# Substitutions in a nanobody modelled against a DUF559 domain-containing protein

The target, a DUF559 domain-containing protein: MQRQWTRARQLRNASTDAERRLWYFLRRRQLAGHRFRRQYPLAGYIVDFICVPARLVIELDGGQHLDAIEYDERRSAALQREGYRVLRFWNDDVLLRTDDVMREIFRVLEEKSEA

The starting nanobody, numbered sequentially along the chain: QVQLVESGGGLVQAGGSLRLSCAVSGRSLSFFYTGWFRQAPGKEREFVATITSRSGSTLYADSVKGRFTISRDTAKNMVFLQMNSLKIEDTALYYCAVNIAKIEDGLGSESGYSYWGQGTQVTVSS

Here is the predicted structure of the unmutated complex.
């Protein structure tokens, strides 16, 4: 179906756009001096963004993994065994509500383990 | 700022039904999960049910499967817990909670949820 192929290309482009937008705000220690890296290998996966000193992984979701609760649990468990917390955001939130995404990332970065 | 308000609790006889509601306001990011937890006196807070925000997939604690049904009304930012065939051991303070950004901890863990309501009491009598 011609429309199906066009829609798939649109979804890929929106995911790429969301990744670029978030990176623009994370790069060069812009968020309170924290250093992020992109497309980082960890625990057998490639994670979208990572801050190694804070043990924080950030993943963007375009809705392609709609029904995969068990897959998400396995991925999260693997990353947690390496000592990482995982945040995920919808691509449209990154694109349309970027300030709120950044506030949530900052909130998590400021959490202390000894609470 | 996200705020959650539970309602619909009360006193009900064993075998009866109640429907809890959770009104969510102030949100700016899409939720990944909305869940219900409960805490009986002297016990740890325990998972009851959760629903994913976009696919509508559900997960239930074994103790409530077949008796409780979680549902949502996305237009009104509300989540419901229909509780049927209530038992005395269902007596607890019931909390709703939301996950805005998916956290590494599992769906049945309190630490997987960022914002919590104050709770609504459910008391099941014989």
């Amino acid at each position: 179906m011609q429309r199906q192929w066009t829609r798939a290309r649109q979804l890929r482009n929106a995911s790429t756009d969301a990744e670029r937008r978030l990176w623009y705000f994370l790069r060069r220690r812009q968020l309170a001096g924290h250093r992020f890296r992109r497309q980082y290998p960890l625990a057998g996966y490639i994670v979208d963004f990572i801050c190694v000193p804070a043990r924080l992984v950030i993943e963007l979701d375009g809705g392609q993994h709609l029904d995969a609760i068990e897959y998400d649990e396995r991925r999260s468990a693997a990353l947690q065994r390496e000592g990482y917390r995982v945040l995920r955001f919808w691509n449209d939130d990154v694109l349309l509500r970027t300030d709120d995404v950044m506030r949530e990332i900052f909130r998590v970065l400021e959490e202390k383990s000894e609470a | 700022q996200v705020q959650l308000v539970e309602s619909g609790g009360g006193l009900v006889q064993a075998g009866g039904s109640l429907r809890l509601s959770c009104a969510v306001s102030g949100r700016s990011l899409s939720f990944f999960y909305t869940g219900w937890f409960r805490q009986a006196p002297g016990k740890e807070r325990e998972f009851v049910a959760t629903i994913t925000s976009r696919s509508g997939s559900t997960l239930y604690a074994d103790s409530v499967k077949g008796r409780f049904t979680i549902s949502r009304d996305t237009a009104k930012n509300m989540v419901f817990l229909q509780m049927n065939s209530l038992k005395i051991e269902d007596t607890a303070l019931y909390y709703c909670a939301v996950n805005i950004a998916k956290i590494e901890d599992g769906l049945g863990s309190e630490s997987g949820y960022s914002y919590w309501g104050q709770g609504t009491q459910v008391t099941v009598s014989s």

All structures and effects on binding here are computed from a model of the interface, not measured.

## 1. Phe31→Leu/Gly106→Tyr

The binder's Phe31 in CDR1 only grazes target Trp90, as Gly106 in CDR3 does target Glu73. Predicted binding is essentially unchanged, so the starting design stays. Leu31 makes a backbone hydrogen bond to target Trp90, while Tyr106 finds no lasting partner.

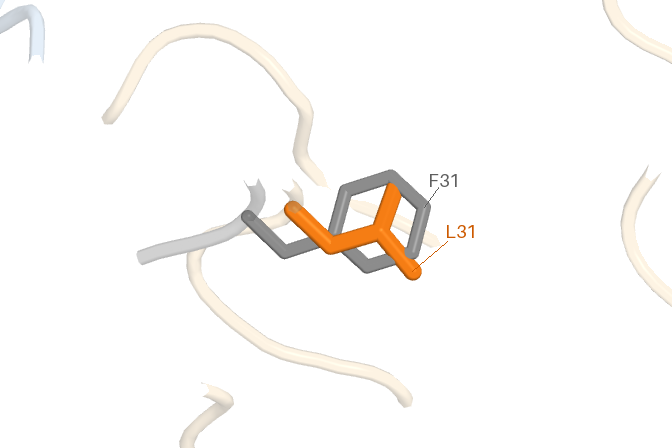
Phe31→Leu, with the old side chain gray and the new one orange; target residues, blue in these close-ups, are too distant to appear here. Throughout, dashed lines are the polar contacts of just the one model drawn; the description keeps to bonds found in a majority of the models.

## 2. Arg54→Tyr/Tyr115→Lys

Arg54 in CDR2 rests on target Trp90 and forms a salt bridge with target Asp92, while Tyr115 in CDR3 has no stable contact. The mutant is inferior by the score and is dropped. It cannot be placed reliably on the target. Losing the salt bridge may contribute, but Lys115 could also be responsible.

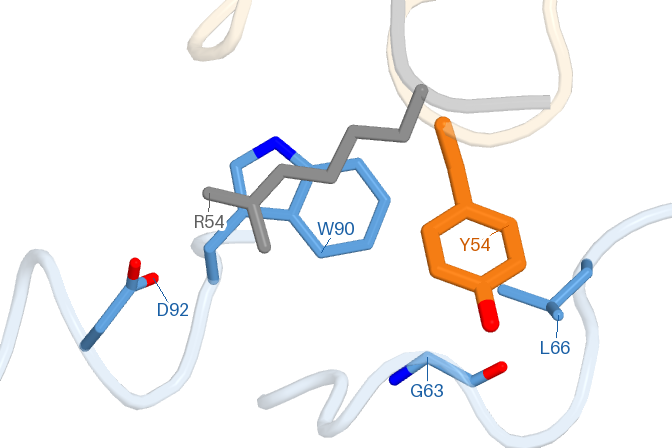
Arg54→Tyr, overlaid on the earlier pose, with target Leu66, Trp90 and Asp92.

## 3. Phe32→Leu/Ser53→Tyr

Phe32 in CDR1 lies against target Arg88, Phe89 and Trp90, and Ser53 in CDR2 brushes that same tryptophan. Predicted binding is weaker, and the pair is discarded. The binding geometry becomes uncertain. Leucine may cover this patch less well than a flat ring, or tyrosine may crowd it.

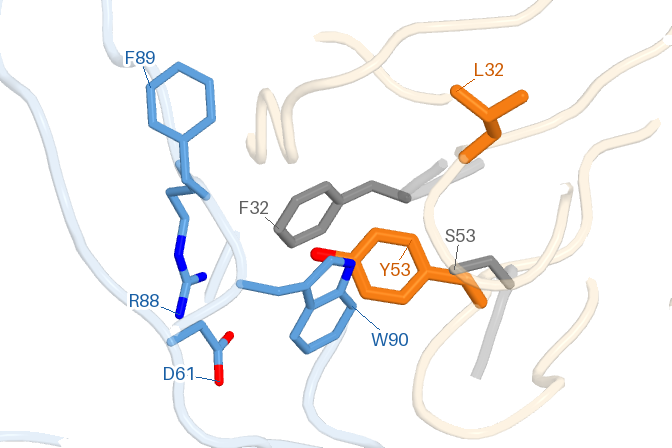
Phe32→Leu/Ser53→Tyr, overlaid on the earlier pose, with target Arg88, Phe89 and Trp90.

## 4. Phe31→Trp/Gly106→Thr

Phe31 and Gly106 sit at the fringe, just reaching target Trp90 and Glu73 respectively. Predicted binding is reduced, and neither substitution is kept. No dependable pose emerges. Since mutant 1 tolerates replacing both residues, the trouble may be specific to tryptophan's bulk or threonine's branching.

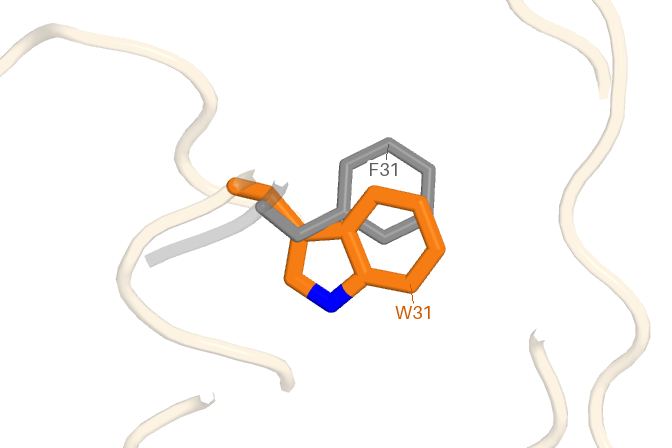
Phe31→Trp, with no target residue near enough to draw.

## 5. Ala101→Lys/Ile103→Trp

In CDR3, Ala101 touches target Phe89, while Ile103 leans on target Leu87 and pairs backbones with target Val86. By the score, this mutant is inferior and goes no further. Its placement is unresolved. Both new side chains are larger and might keep the loop from lying along the target's strand.

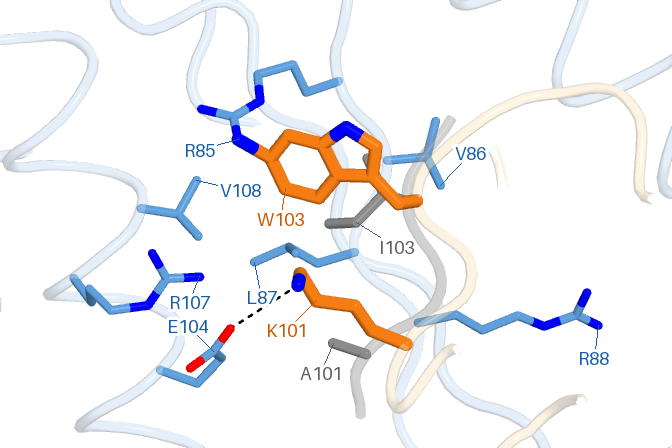
Ala101→Lys/Ile103→Trp beside the target strand from Arg85 to Arg88.

## 6. Leu29→Tyr/Ala101→Met

Leu29 in CDR1 contacts target Phe89, Asp93 and Asp100, and Ala101 meets the same phenylalanine. Predicted binding weakens, leaving the starting design in place. The model settles on no clear pose. Both mutants that enlarge Ala101 lose ground, suggesting limited room, though each carries another substitution.

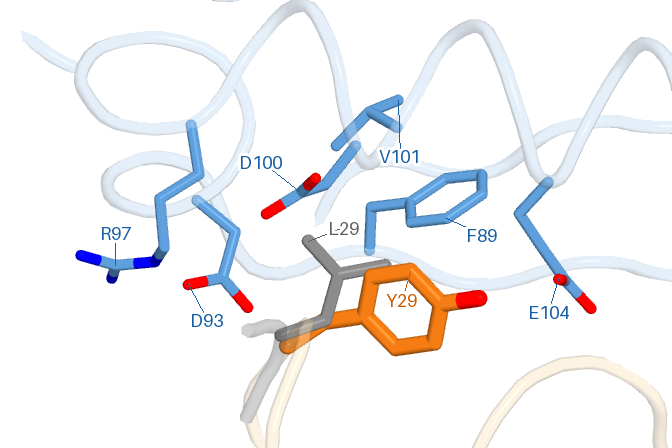
Leu29→Tyr near target Phe89, Asp93, Arg97 and Asp100.

## 7. Thr52→Ser/Ile103→Leu

Thr52 in CDR2 touches target Ile69, and Ile103 holds target Val86 by its backbone and Leu87 by its side chain. Predicted binding is much stronger, making this the best design so far.

The pose shifts. Ser52 has no persistent contact, and Leu103 lies against target Arg85 and Leu87. The binder's Ser111 and Tyr115 gain hydrogen bonds to target Arg107 and Asp100 respectively. Its Arg54 gives up the salt bridge to target Asp92 and replaces binder Leu107 against target Ile69. Leucine branches farther from the backbone than isoleucine and may fit the strand better, but Ser52 could share the credit.

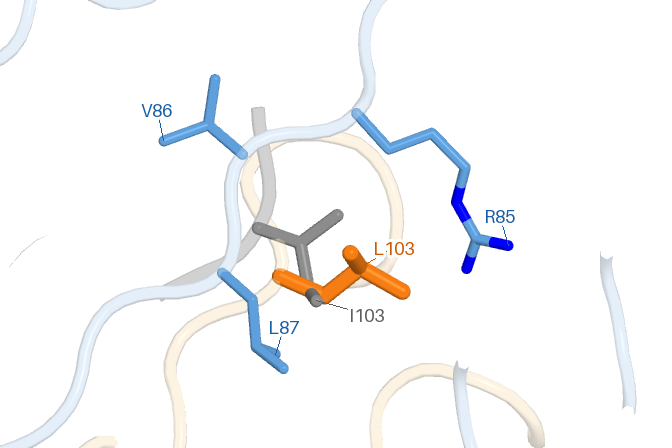
Ile103→Leu with target Arg85, Val86 and Leu87.

## 8. Arg54→Glu/Tyr115→Asn

Arg54 now rests on target Ile69 and Trp90, and Tyr115 hydrogen-bonds to target Asp100. Predicted binding is about the same, so mutant 7 stays. Glu54 still touches target Trp90 but approaches the like-charged target Asp61, and Asn115 has no steady partner. Neither original side chain appears essential in this pose.

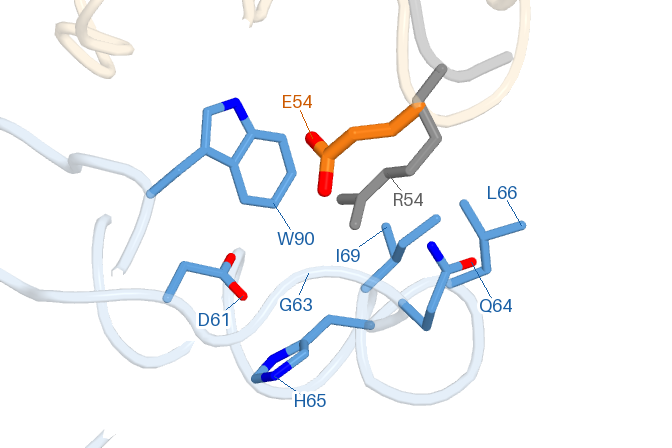
Arg54→Glu among target Asp61, Leu66, Ile69 and Trp90.

## 9. Phe32→Leu/Leu103→Trp

Phe32 covers target Arg88, Phe89 and Trp90, while Leu103 sits against target Arg85 and Leu87. The mutant is far inferior by the score and is set aside. No reliable pose is found. Leu32 and Trp103 each appear in an earlier losing pair, so both are suspect, though neither is tested alone.

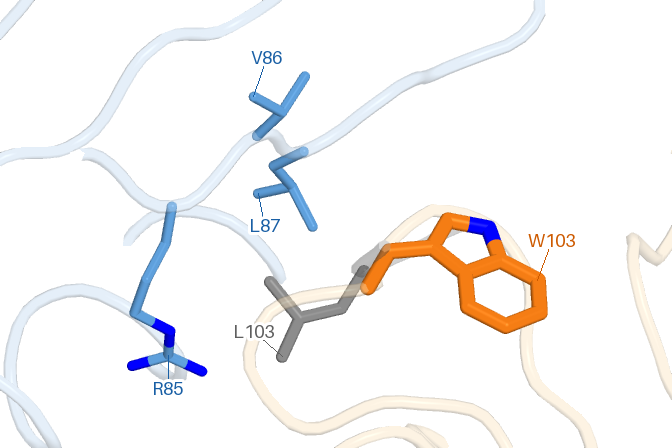
Leu103→Trp, overlaid on the earlier pose, with target Arg85, Val86 and Leu87.

## 10. Arg27→Asn/Ile100→Tyr

Arg27 in CDR1 has no stable contact, while Ile100 in CDR3 lies on target Asp100 and Glu104. Predicted binding is reduced, and mutant 7 remains the best design so far. Asn27 is also unengaged, and Tyr100 retains only target Glu104. The pose moves, breaking hydrogen bonds to target Ser76 and Asp100. The larger ring may fit this helix poorly.

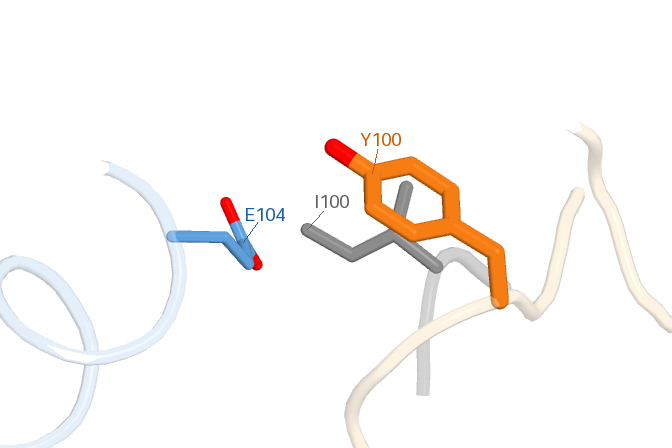
Ile100→Tyr beside target Glu104, with the old binder overlaid on the new pose.

## 11. Asn99→Ala/Ser111→Glu

In CDR3, Asn99 has no lasting target contact, and Ser111 makes a backbone hydrogen bond to target Arg107. Predicted binding is improved, and both substitutions carry forward.

The binder's Glu111 keeps that bond and adds a salt bridge to target Arg85, despite lying against the target's own Glu111. Binder Asp105 and Tyr113 gain hydrogen bonds to target Gln80 and Arg107 respectively. The new charge pair is a plausible cause, although Ala99, still without a contact, might help shape the loop.

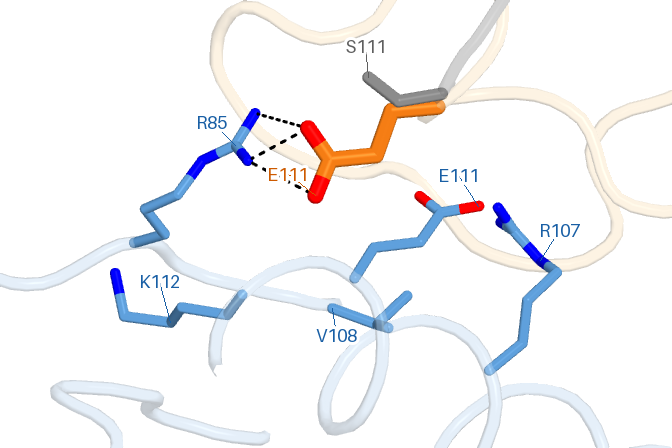
Ser111→Glu with target Arg85, Arg107 and Glu111.

## 12. Arg54→Phe/Lys102→Tyr

Arg54 touches target Trp90, and Lys102 in CDR3 pairs backbones with target Arg88. Predicted binding is much weaker, so mutant 11 stands. Phe54 and Tyr102 preserve those interactions, and the tyrosine also rests on target Ile69 and Arg88. The contacts do not explain the drop.

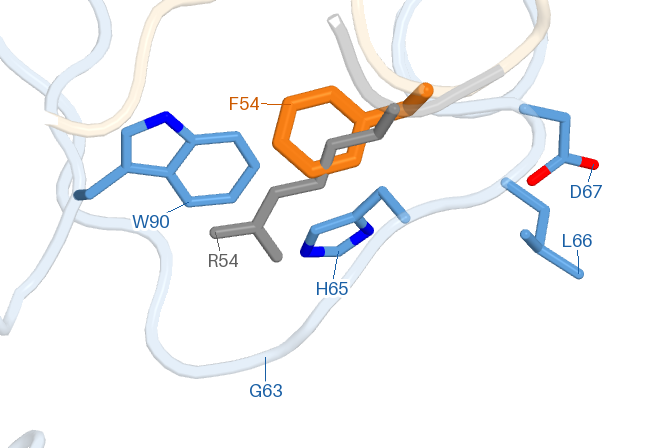
Arg54→Phe near target Leu66, Asp67 and Trp90.

## 13. Arg27→Leu/Leu29→Val

Arg27 by now lies along target Arg97 and forms salt bridges with target Asp99 and Asp100. Leu29 contacts target Asp93, Arg97 and Asp100. Predicted binding is sharply reduced, and the pair is rejected. Leu27 loses its hold, and the shorter Val29 no longer reaches target Asp100. This acidic patch probably favors positive charge and longer reach.

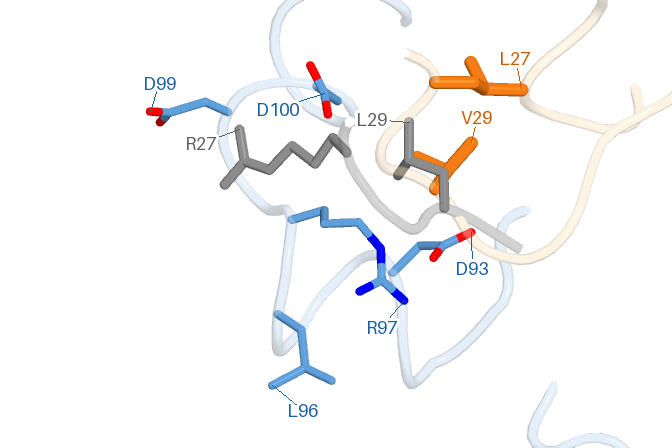
Arg27→Leu/Leu29→Val with target Asp93, Arg97, Asp99 and Asp100.

## 14. Leu103→Ile/Glu111→Ser

Leu103 rests on target Leu87, while the binder's Glu111 engages target Arg85, Arg107 and Glu111. Restoring the starting residues gives a mutant far inferior by the score, which is not kept. Ile103 still touches target Leu87, but the salt bridge to target Arg85 disappears, as does binder Tyr113's bond to target Arg107. Because Ser52 and Ala99 remain, Leu103, Glu111 or both likely account for much of the earlier gains.

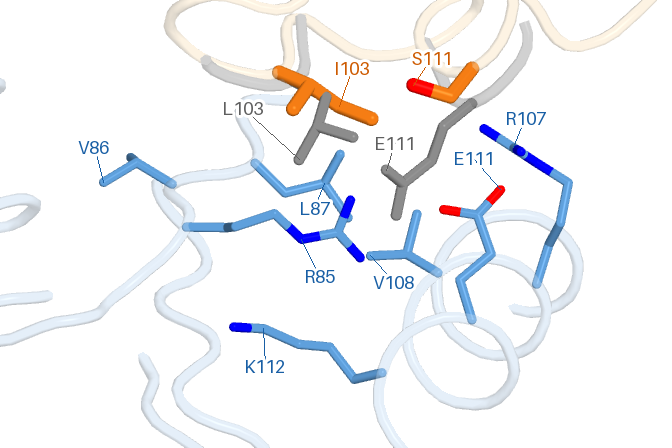
Leu103→Ile/Glu111→Ser with target Arg85, Leu87, Arg107 and Glu111.

## 15. Glu104→Val/Ser109→Thr

In CDR3, the binder's Glu104 contacts target Ser76 and Val86 and pairs backbones with the latter. Ser109 has no steady partner. Predicted binding is stronger, and both substitutions are kept.

Val104 preserves those contacts, and Thr109 stays unengaged. Binder Arg54 regains its salt bridge to target Asp92, while Arg27 loses the one to target Asp99. Valine is nonpolar and favors strand geometry, which may suit this spot, though its effect is not isolated.

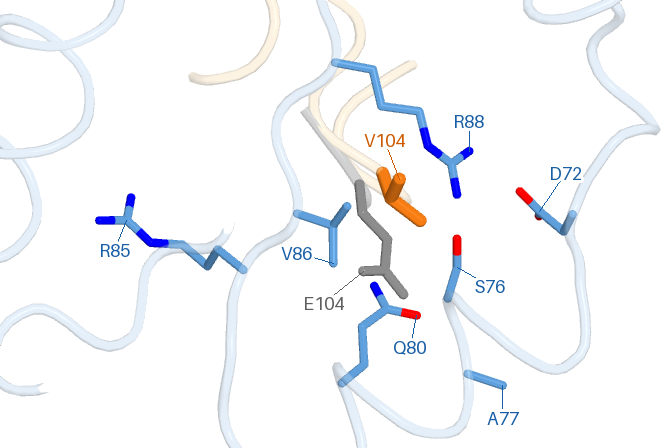
Glu104→Val with target Ser76, Gln80 and Val86.

## What this target wants from a binder

Mutant 15 is the best overall, with far stronger predicted binding than the start. It carries Thr52→Ser/Asn99→Ala/Ile103→Leu/Glu104→Val/Ser109→Thr/Ser111→Glu.

Final sequence: QVQLVESGGGLVQAGGSLRLSCAVSGRSLSFFYTGWFRQAPGKEREFVATISSRSGSTLYADSVKGRFTISRDTAKNMVFLQMNSLKIEDTALYYCAVAIAKLVDGLGTEEGYSYWGQGTQVTVSS

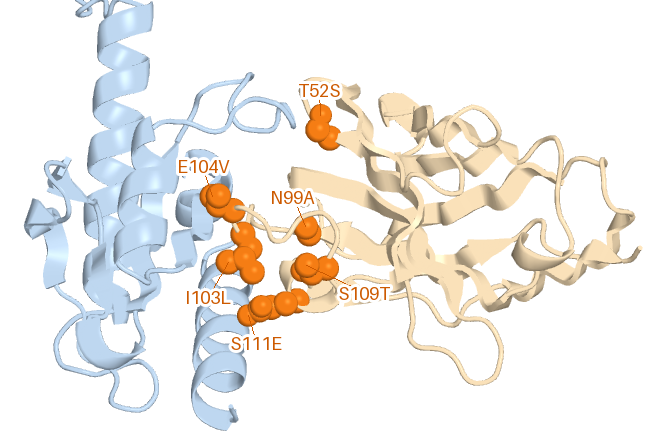
The final complex, with the target pale blue, the binder pale orange and the substituted side chains as orange spheres.

The predictions favor a CDR3 that runs along the target's Arg85–Phe89 strand, pairing backbones through binder positions 102 and 104. That stretch does best with small Ala101, Lys102 and aliphatic Leu103 and Val104. An acid at binder position 111 complements target Arg85.

In CDR1, the predictions favor aromatic Phe32 over target Arg88, Phe89 and Trp90, with basic Arg27 and nonpolar Leu29 near target Asp100. CDR2 serines contact target Asp67 to Ile69 in the final model, while binder position 54 can tolerate either charge.

The substitutions to avoid are bulkier residues at binder positions 100 to 103, aromatics at 54, and smaller side chains at 27, 29 and 32. All are tested in pairs, so these warnings are inferences.